The target was an SRPBCC domain-containing protein from Methylophaga, and the sequence used may represent a single domain of it. The site lay on a face of its β-sheet, where hydrophobic and aromatic side chains sit among charged ones, most of them acidic. Every structure and binding outcome described here was computed, and none was measured.

Target sequence: MERIMAERELEELEIIRRISASPEAVYKAWTEPELMKQWLAPDPNIVIYVENDPNPGGLLHIEMKSPDGTQHFIDGKYQKLTPHSFIAKSWKYSGPVDIIQDIETLLEINFTAVDPGCTDLKLTQSRLKTKEACDAYEADWPSCLDKLQNIFLH

Starting minibinder, 65 residues: SRYESEEEFQRAIEEYKPIARRYYEETGDPEEALRRLLASGPSDPDSQQAMRRAIFAVLRELRAQ

Folding the sequences together gives this model.
């Protein structure tokens, strides 16, 4: 029997970062709007608005702004949360960047304690649909994650 | 921009909130309420942003009760 067109043609990415903070603190930075505003836009963009309901079925909405005033939006819905350990949520971009426009992706974040006050964060994003979308997100996440780490270096 | 100031934008959000609350009360579903709100009003980007802000503000206020 021939297999129907396989989902493995969907692209995915994985990024691992060691963060100098406990899993609880890093998890809070992913869920508290005032912390999310500090890091969740790739340079040179900034976050200007966040609504976040970090419970199963809860919604996420992020508004970002480029230096020229152009706006970008992320909308998502939480699938699963294990406090201080795991988040799964959908992640969909809308705005002028066509290569990632309206692609409903799945974002999964694992928080693993390395020692007291140090976390390995593993970010996996799947359902990216195209290599171009995958490359675009892979290029965007590093400056976000650098800012996330900088929250904890003061 | 449809709005000439931050104050005008915030006032628009406050005006959309009762409508947003009604859609949420009718549907019991944040995503459906959002879809109905966005479909019910002006289609320009600034108005759509104000409507998004309104529904999320309503949801935040309801969670805090």

In the starting model, the binder's third helix lay across the sheet. Binder F56 rested on target E51, L59 and H61, and binder R52 also leaned on that histidine. Binder R53, R60 and R63 formed salt bridges with target E63, E51 and D53, respectively, with R53 also lying against target Y49. Binder Q49 hydrogen-bonded to target E63 and Q71. From helix 2, P30 and E31 touched target L59, and E31 paired with target K77.

In round 1, R53M was predicted to boost binding. Methionine kept this helix 3 position against target Y49 but gave up the salt bridge to target E63. The binder shifted, bringing its D29 to target K77 and its P30 to target G57, while its Q49 lost the hydrogen bond to target Q71. The new seating may have repaid the lost charge pair. This variant became the parent sequence.

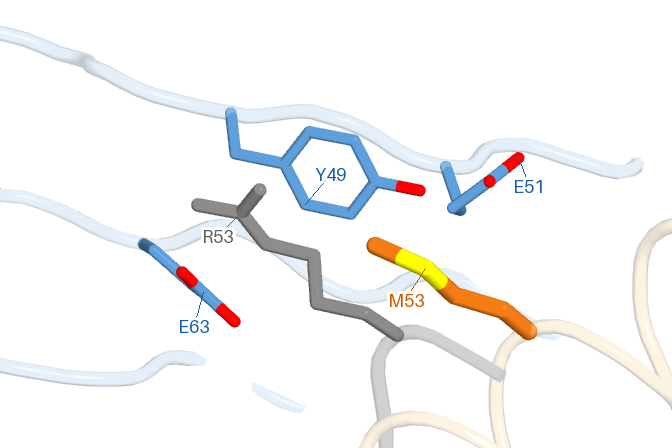
R53M beside target Y49, E51 and E63, with the old side chain in gray, the new one in orange and target residues in blue. Here and below, any dashes link polar atoms that lie close in one sampled model; the text counts only contacts that most of the models share.

Round 2 tried E31S+R52I, which came out far behind the parent sequence in the prediction. Binder S31 still touched target K77 but could not form a salt bridge, and binder I52 still met target H61. Losing the charge pair was a plausible cost, although neither mutation was tested alone.

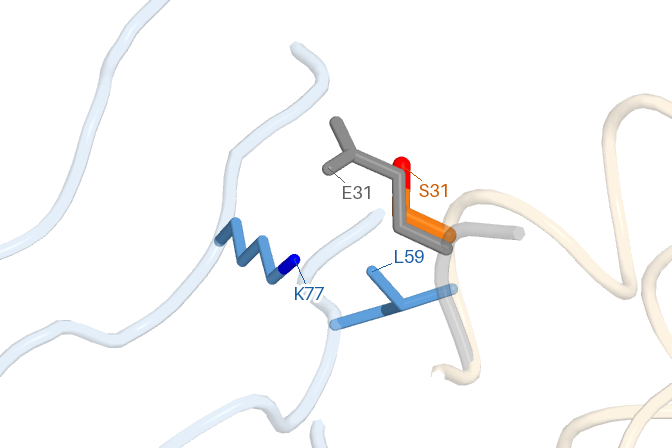
E31S with target L59 and K77.

M53L+F56E, in round 3, was far inferior by the score. The variant could not be placed reliably on the target. In the parent sequence, F56 covered target E51, N52, L59, L60 and H61. A glutamate there would remove the ring and put a negative charge near target E51, both probably unfavorable.

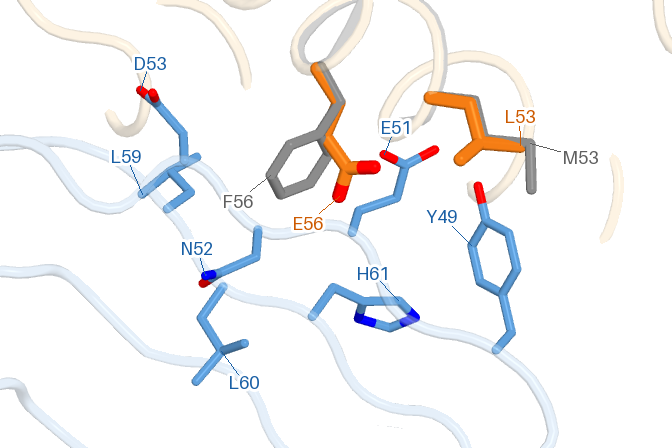
M53L+F56E superimposed on the parent pose, near target Y49, E51, L59 and H61.

In round 4, P45A left predicted binding about unchanged. Neither proline nor alanine at this helix 3 position made a lasting contact with the target, and the mutation was not kept.

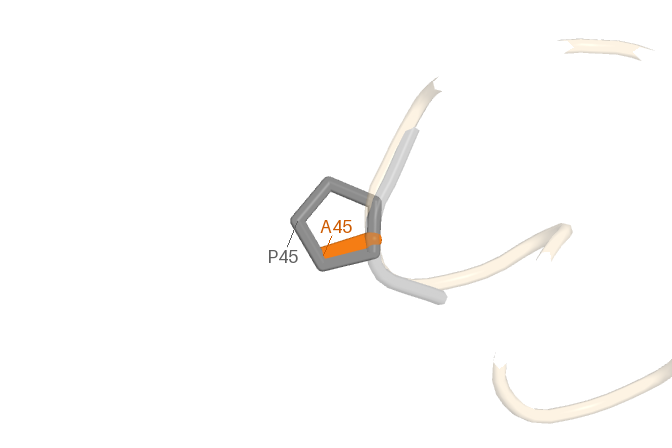
P45A, with no target residue near enough to show.

Round 5 combined P30G+P45A+M53R, and the variant was predicted to bind more weakly. Binder R53 recovered its salt bridge to target E63 as the pose moved. On the helix 2 side, G30 only grazed target L59, and the neighboring D29 lost its pairing with target K77. Gains along helix 3 apparently did not cover those losses.

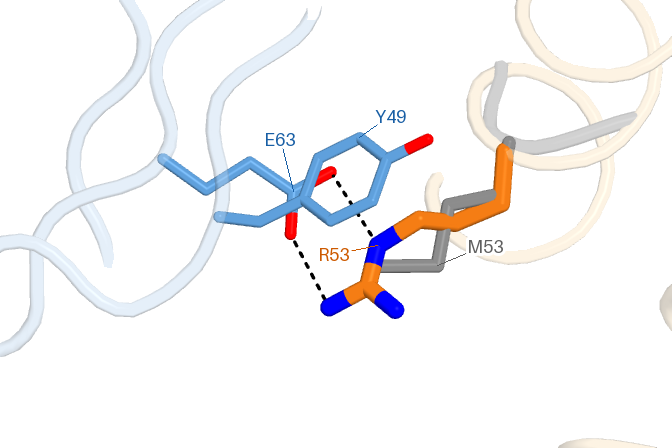
M53R with target Y49 and E63, the previous binder overlaid on the new pose.

R52F+F56H, in round 6, was predicted to diminish binding greatly. No dependable pose emerged. Both original side chains had rested on target H61, and the smaller, more polar histidine may have been a poor substitute for phenylalanine over target L59.

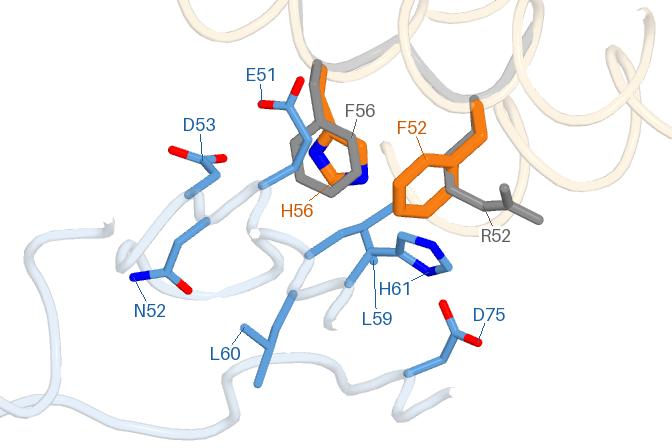
R52F+F56H placed on the parent pose, near target E51, L59, H61 and D75.

With P30D, round 7 came out far behind in the prediction. Binder P30 had nestled against target G57 and L59, and the variant had no trustworthy placement. A charged carboxylate probably suited that small, largely nonpolar contact poorly.

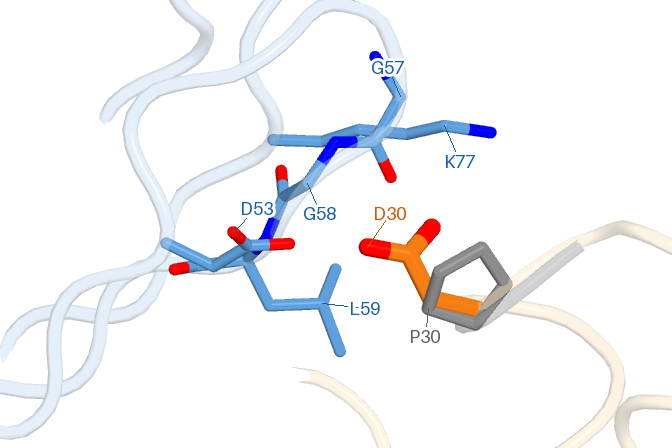
P30D overlaid on the parent pose, near target D53, G57, L59 and K77.

Round 8 tested M53L+F56L, which was predicted to bind much more weakly. Its position on the target was unresolved. Both replacements were hydrophobic, suggesting that hydrophobicity alone was insufficient. The flat ring of binder F56, the flexible reach of binder M53, or both may have mattered.

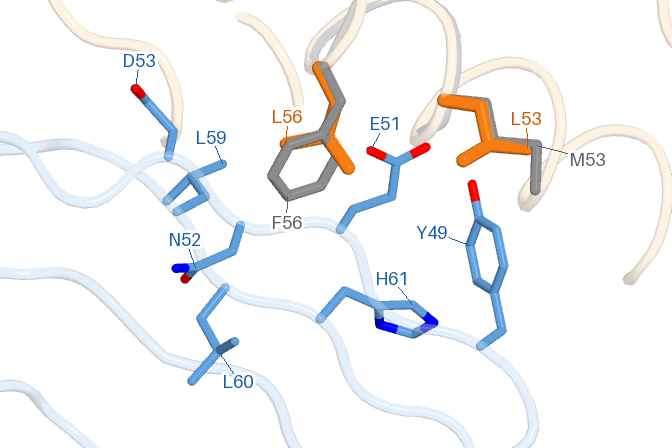
M53L+F56L on the parent pose, beside target Y49, E51, L59 and H61.

In round 9, E31D+F56L was far inferior by the score, and again no reliable complex was obtained. Aspartate kept the charge at binder position 31 but would have less reach toward target K77. The recurrence of F56L cast suspicion on the loss of the ring without isolating it.

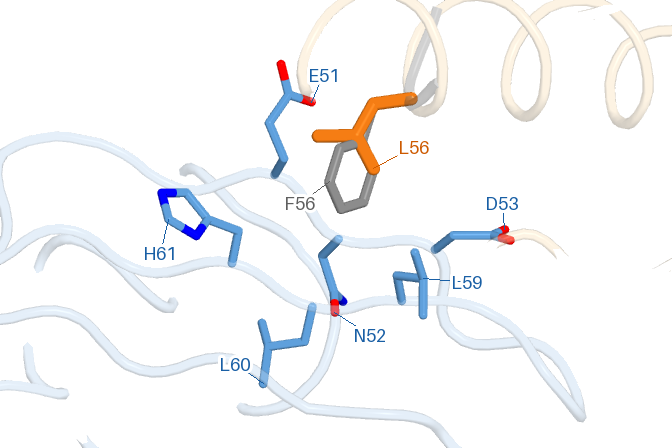
F56L superimposed on the parent pose, with target E51, L59 and H61.

R63K, in round 10, was predicted to diminish binding sharply. Near the end of helix 3, arginine had paired with target D53 and touched target N55. Lysine preserved the charge, yet the variant had no settled pose, so its contacts could not explain the drop.

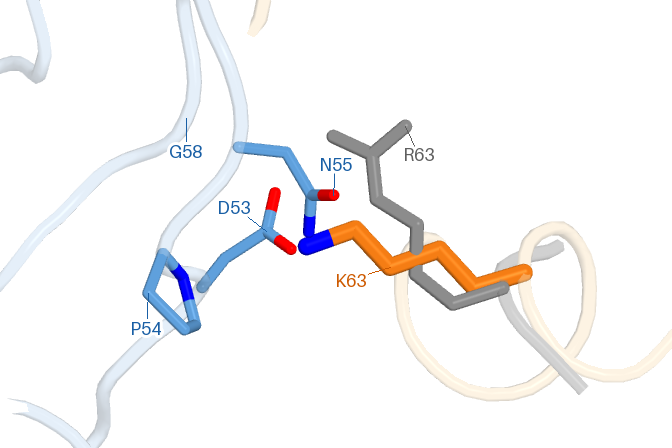
R63K set on the parent pose, near target D53, P54 and N55.

Round 11 introduced Y24L+P45A and came out ahead in the prediction. Neither position, in helices 1 and 3 respectively, held a steady target contact before or after, but binder L34 now reached target L59. Since P45A alone had been neutral, Y24L was the likelier contributor, perhaps through altered packing between the helices. Both mutations joined R53M in the parent sequence.

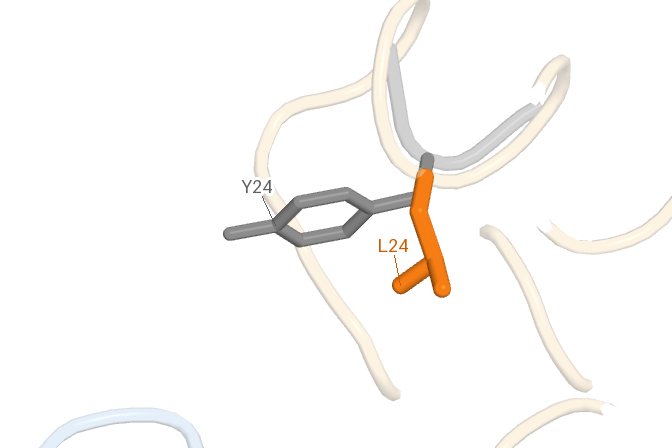
Y24L, with no target residue within drawing distance.

In round 12, the reversion M53R was predicted to bind far more weakly than the new parent sequence. Methionine had lain against target Y49, whereas the arginine variant could not be positioned with confidence. The direction agreed with round 1.

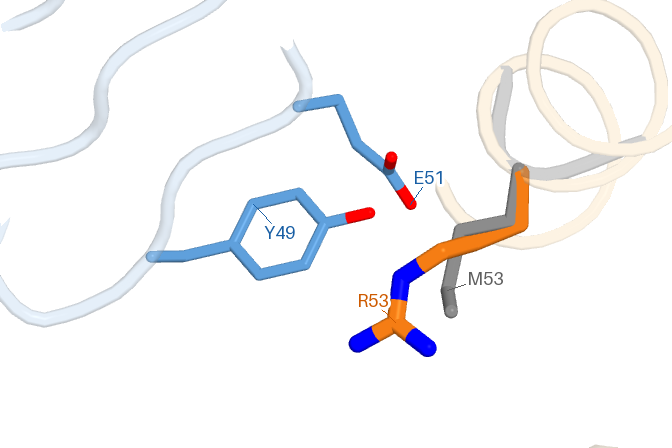
M53R overlaid on the parent pose, with target Y49 and E51.

Q49R+M53L+F56Y, in round 13, was inferior by the score. Binder R49 and R52 gained salt bridges to target E63 and D75, respectively, and binder L53 stayed on target Y49. Binder Y56, however, kept target E51, L59 and H61 while losing N52, D53 and L60. The added charge pairs may not have compensated for a poorer fit of the ring.

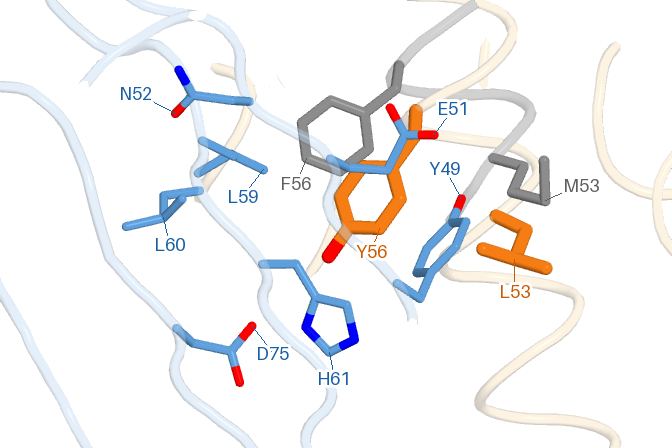
M53L+F56Y among target Y49, E51, L59, H61 and D75.

Round 14, D29V+E31S+M53R, came out far behind in the prediction and gave no credible pose. It removed the carboxylates with which the binder's loop and helix 2 had held target K77. M53R alone had already been very costly on this parent sequence, so the price of losing those charges was unclear.

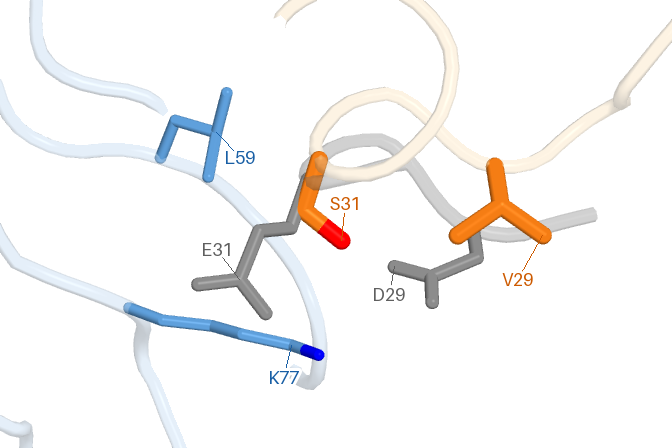
D29V+E31S with target L59 and K77.

In round 15, E4S+M53R was predicted to diminish binding greatly. Binder position 4, in a loop, had no steady target contact in either form. The pose shifted, with binder R53 pairing with target E63, binder R52 with target D75, and binder Q49 hydrogen-bonding to target Q71. Meanwhile binder P30, L34 and F56 lost contact with target G57, L59 and N52, respectively. A richer polar network thus did not guarantee a better prediction.

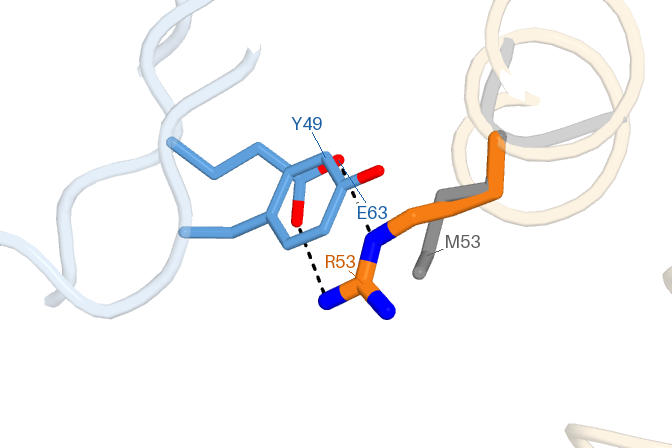
M53R near target Y49 and E63, with the earlier binder superimposed on the new pose.

Round 16 tested P18V+M53R+R63K, which was superior by the score. Binder R53 paired with target E63, and binder K63 kept the salt bridge to target D53. In the shifted pose, binder D46 and Q49 hydrogen-bonded to target Q71, while the packing lost in round 15 was lost again. The contacts therefore explained little of the difference. V18, in helix 1, made no steady target contact, but replacing a proline may have regularized that helix and changed what the interface could accept. M53R and R63K had each fared badly alone, and P18V was never isolated, so the gain belonged to the combination, which became the parent sequence.

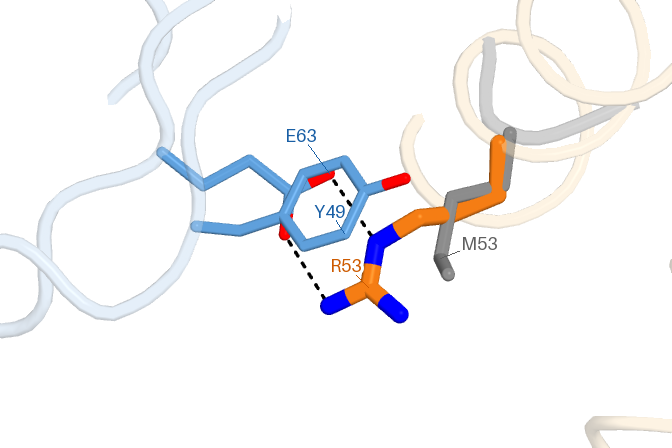
M53R beside target Y49 and E63, the preceding binder aligned to the new pose.

E31Y+L34Q+D46K, in round 17, was predicted to bind more weakly. Binder Y31 spread over target L59, D75, G76 and K77 and hydrogen-bonded to target E104, but forfeited its position's salt bridge to K77, which binder D29 took up. Binder K46 lost the hydrogen bond to target Q71, and binder Q34, like the leucine before it, only brushed target D75. The lost polar contacts may have outweighed the broader footprint.

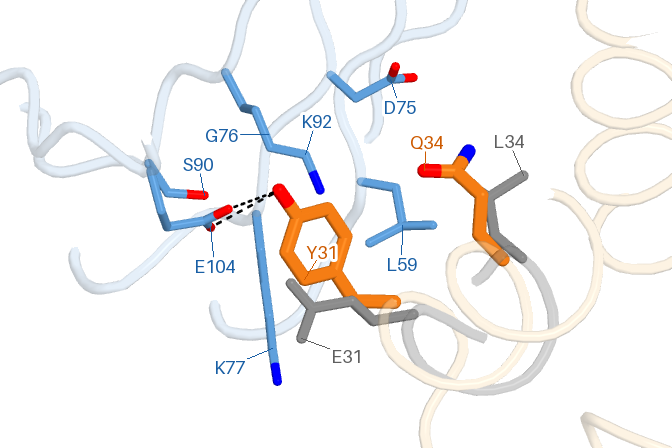
E31Y+L34Q near target L59, D75, K77 and E104.

In round 18, P30G came out about level with the parent sequence in the prediction. Glycine made only a glancing contact with target L59, so the proline's packing seemed dispensable in this background. The mutation was not carried forward.

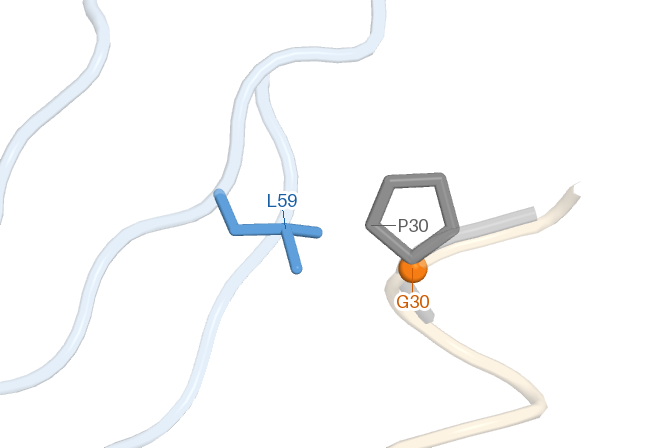
P30G with target L59.

The best design was that of round 16, which differed from the start by P18V+Y24L+P45A+R63K. It was predicted to bind far more tightly than the starting minibinder, with a confidently modelled interface.

Final sequence: SRYESEEEFQRAIEEYKVIARRYLEETGDPEEALRRLLASGPSDADSQQAMRRAIFAVLRELKAQ

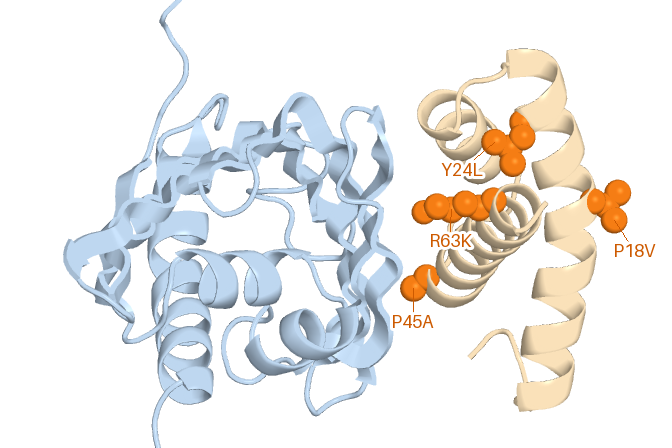
The final complex, with the target in pale blue, the binder in pale orange and the side chains changed from the start as orange spheres.

Overall, the predictions favored a helix laid across the sheet with phenylalanine at binder position 56, over target E51, L59 and H61. Every variant that replaced it fell behind, though each also carried other mutations. Around that ring, the best model matched basic binder residues to target acids: R52 to D75, R53 to E63, R60 to E51 and K63 to D53. Binder D46 and Q49 supplied hydrogen bonds to target Q71, and binder E31 paired with target K77. Position 53 suited a long side chain against target Y49, but the choice of methionine or arginine there, like that of arginine or lysine at 63, depended on the rest of the binder. Position 30 accepted proline or, in the final background, glycine. The predictions disfavored aspartate at 30 and the combinations that replaced E31 or F56. They favored combinations carrying valine at 18 and leucine at 24, which suggested that helix 1 mattered even though those residues made no steady contact with the target.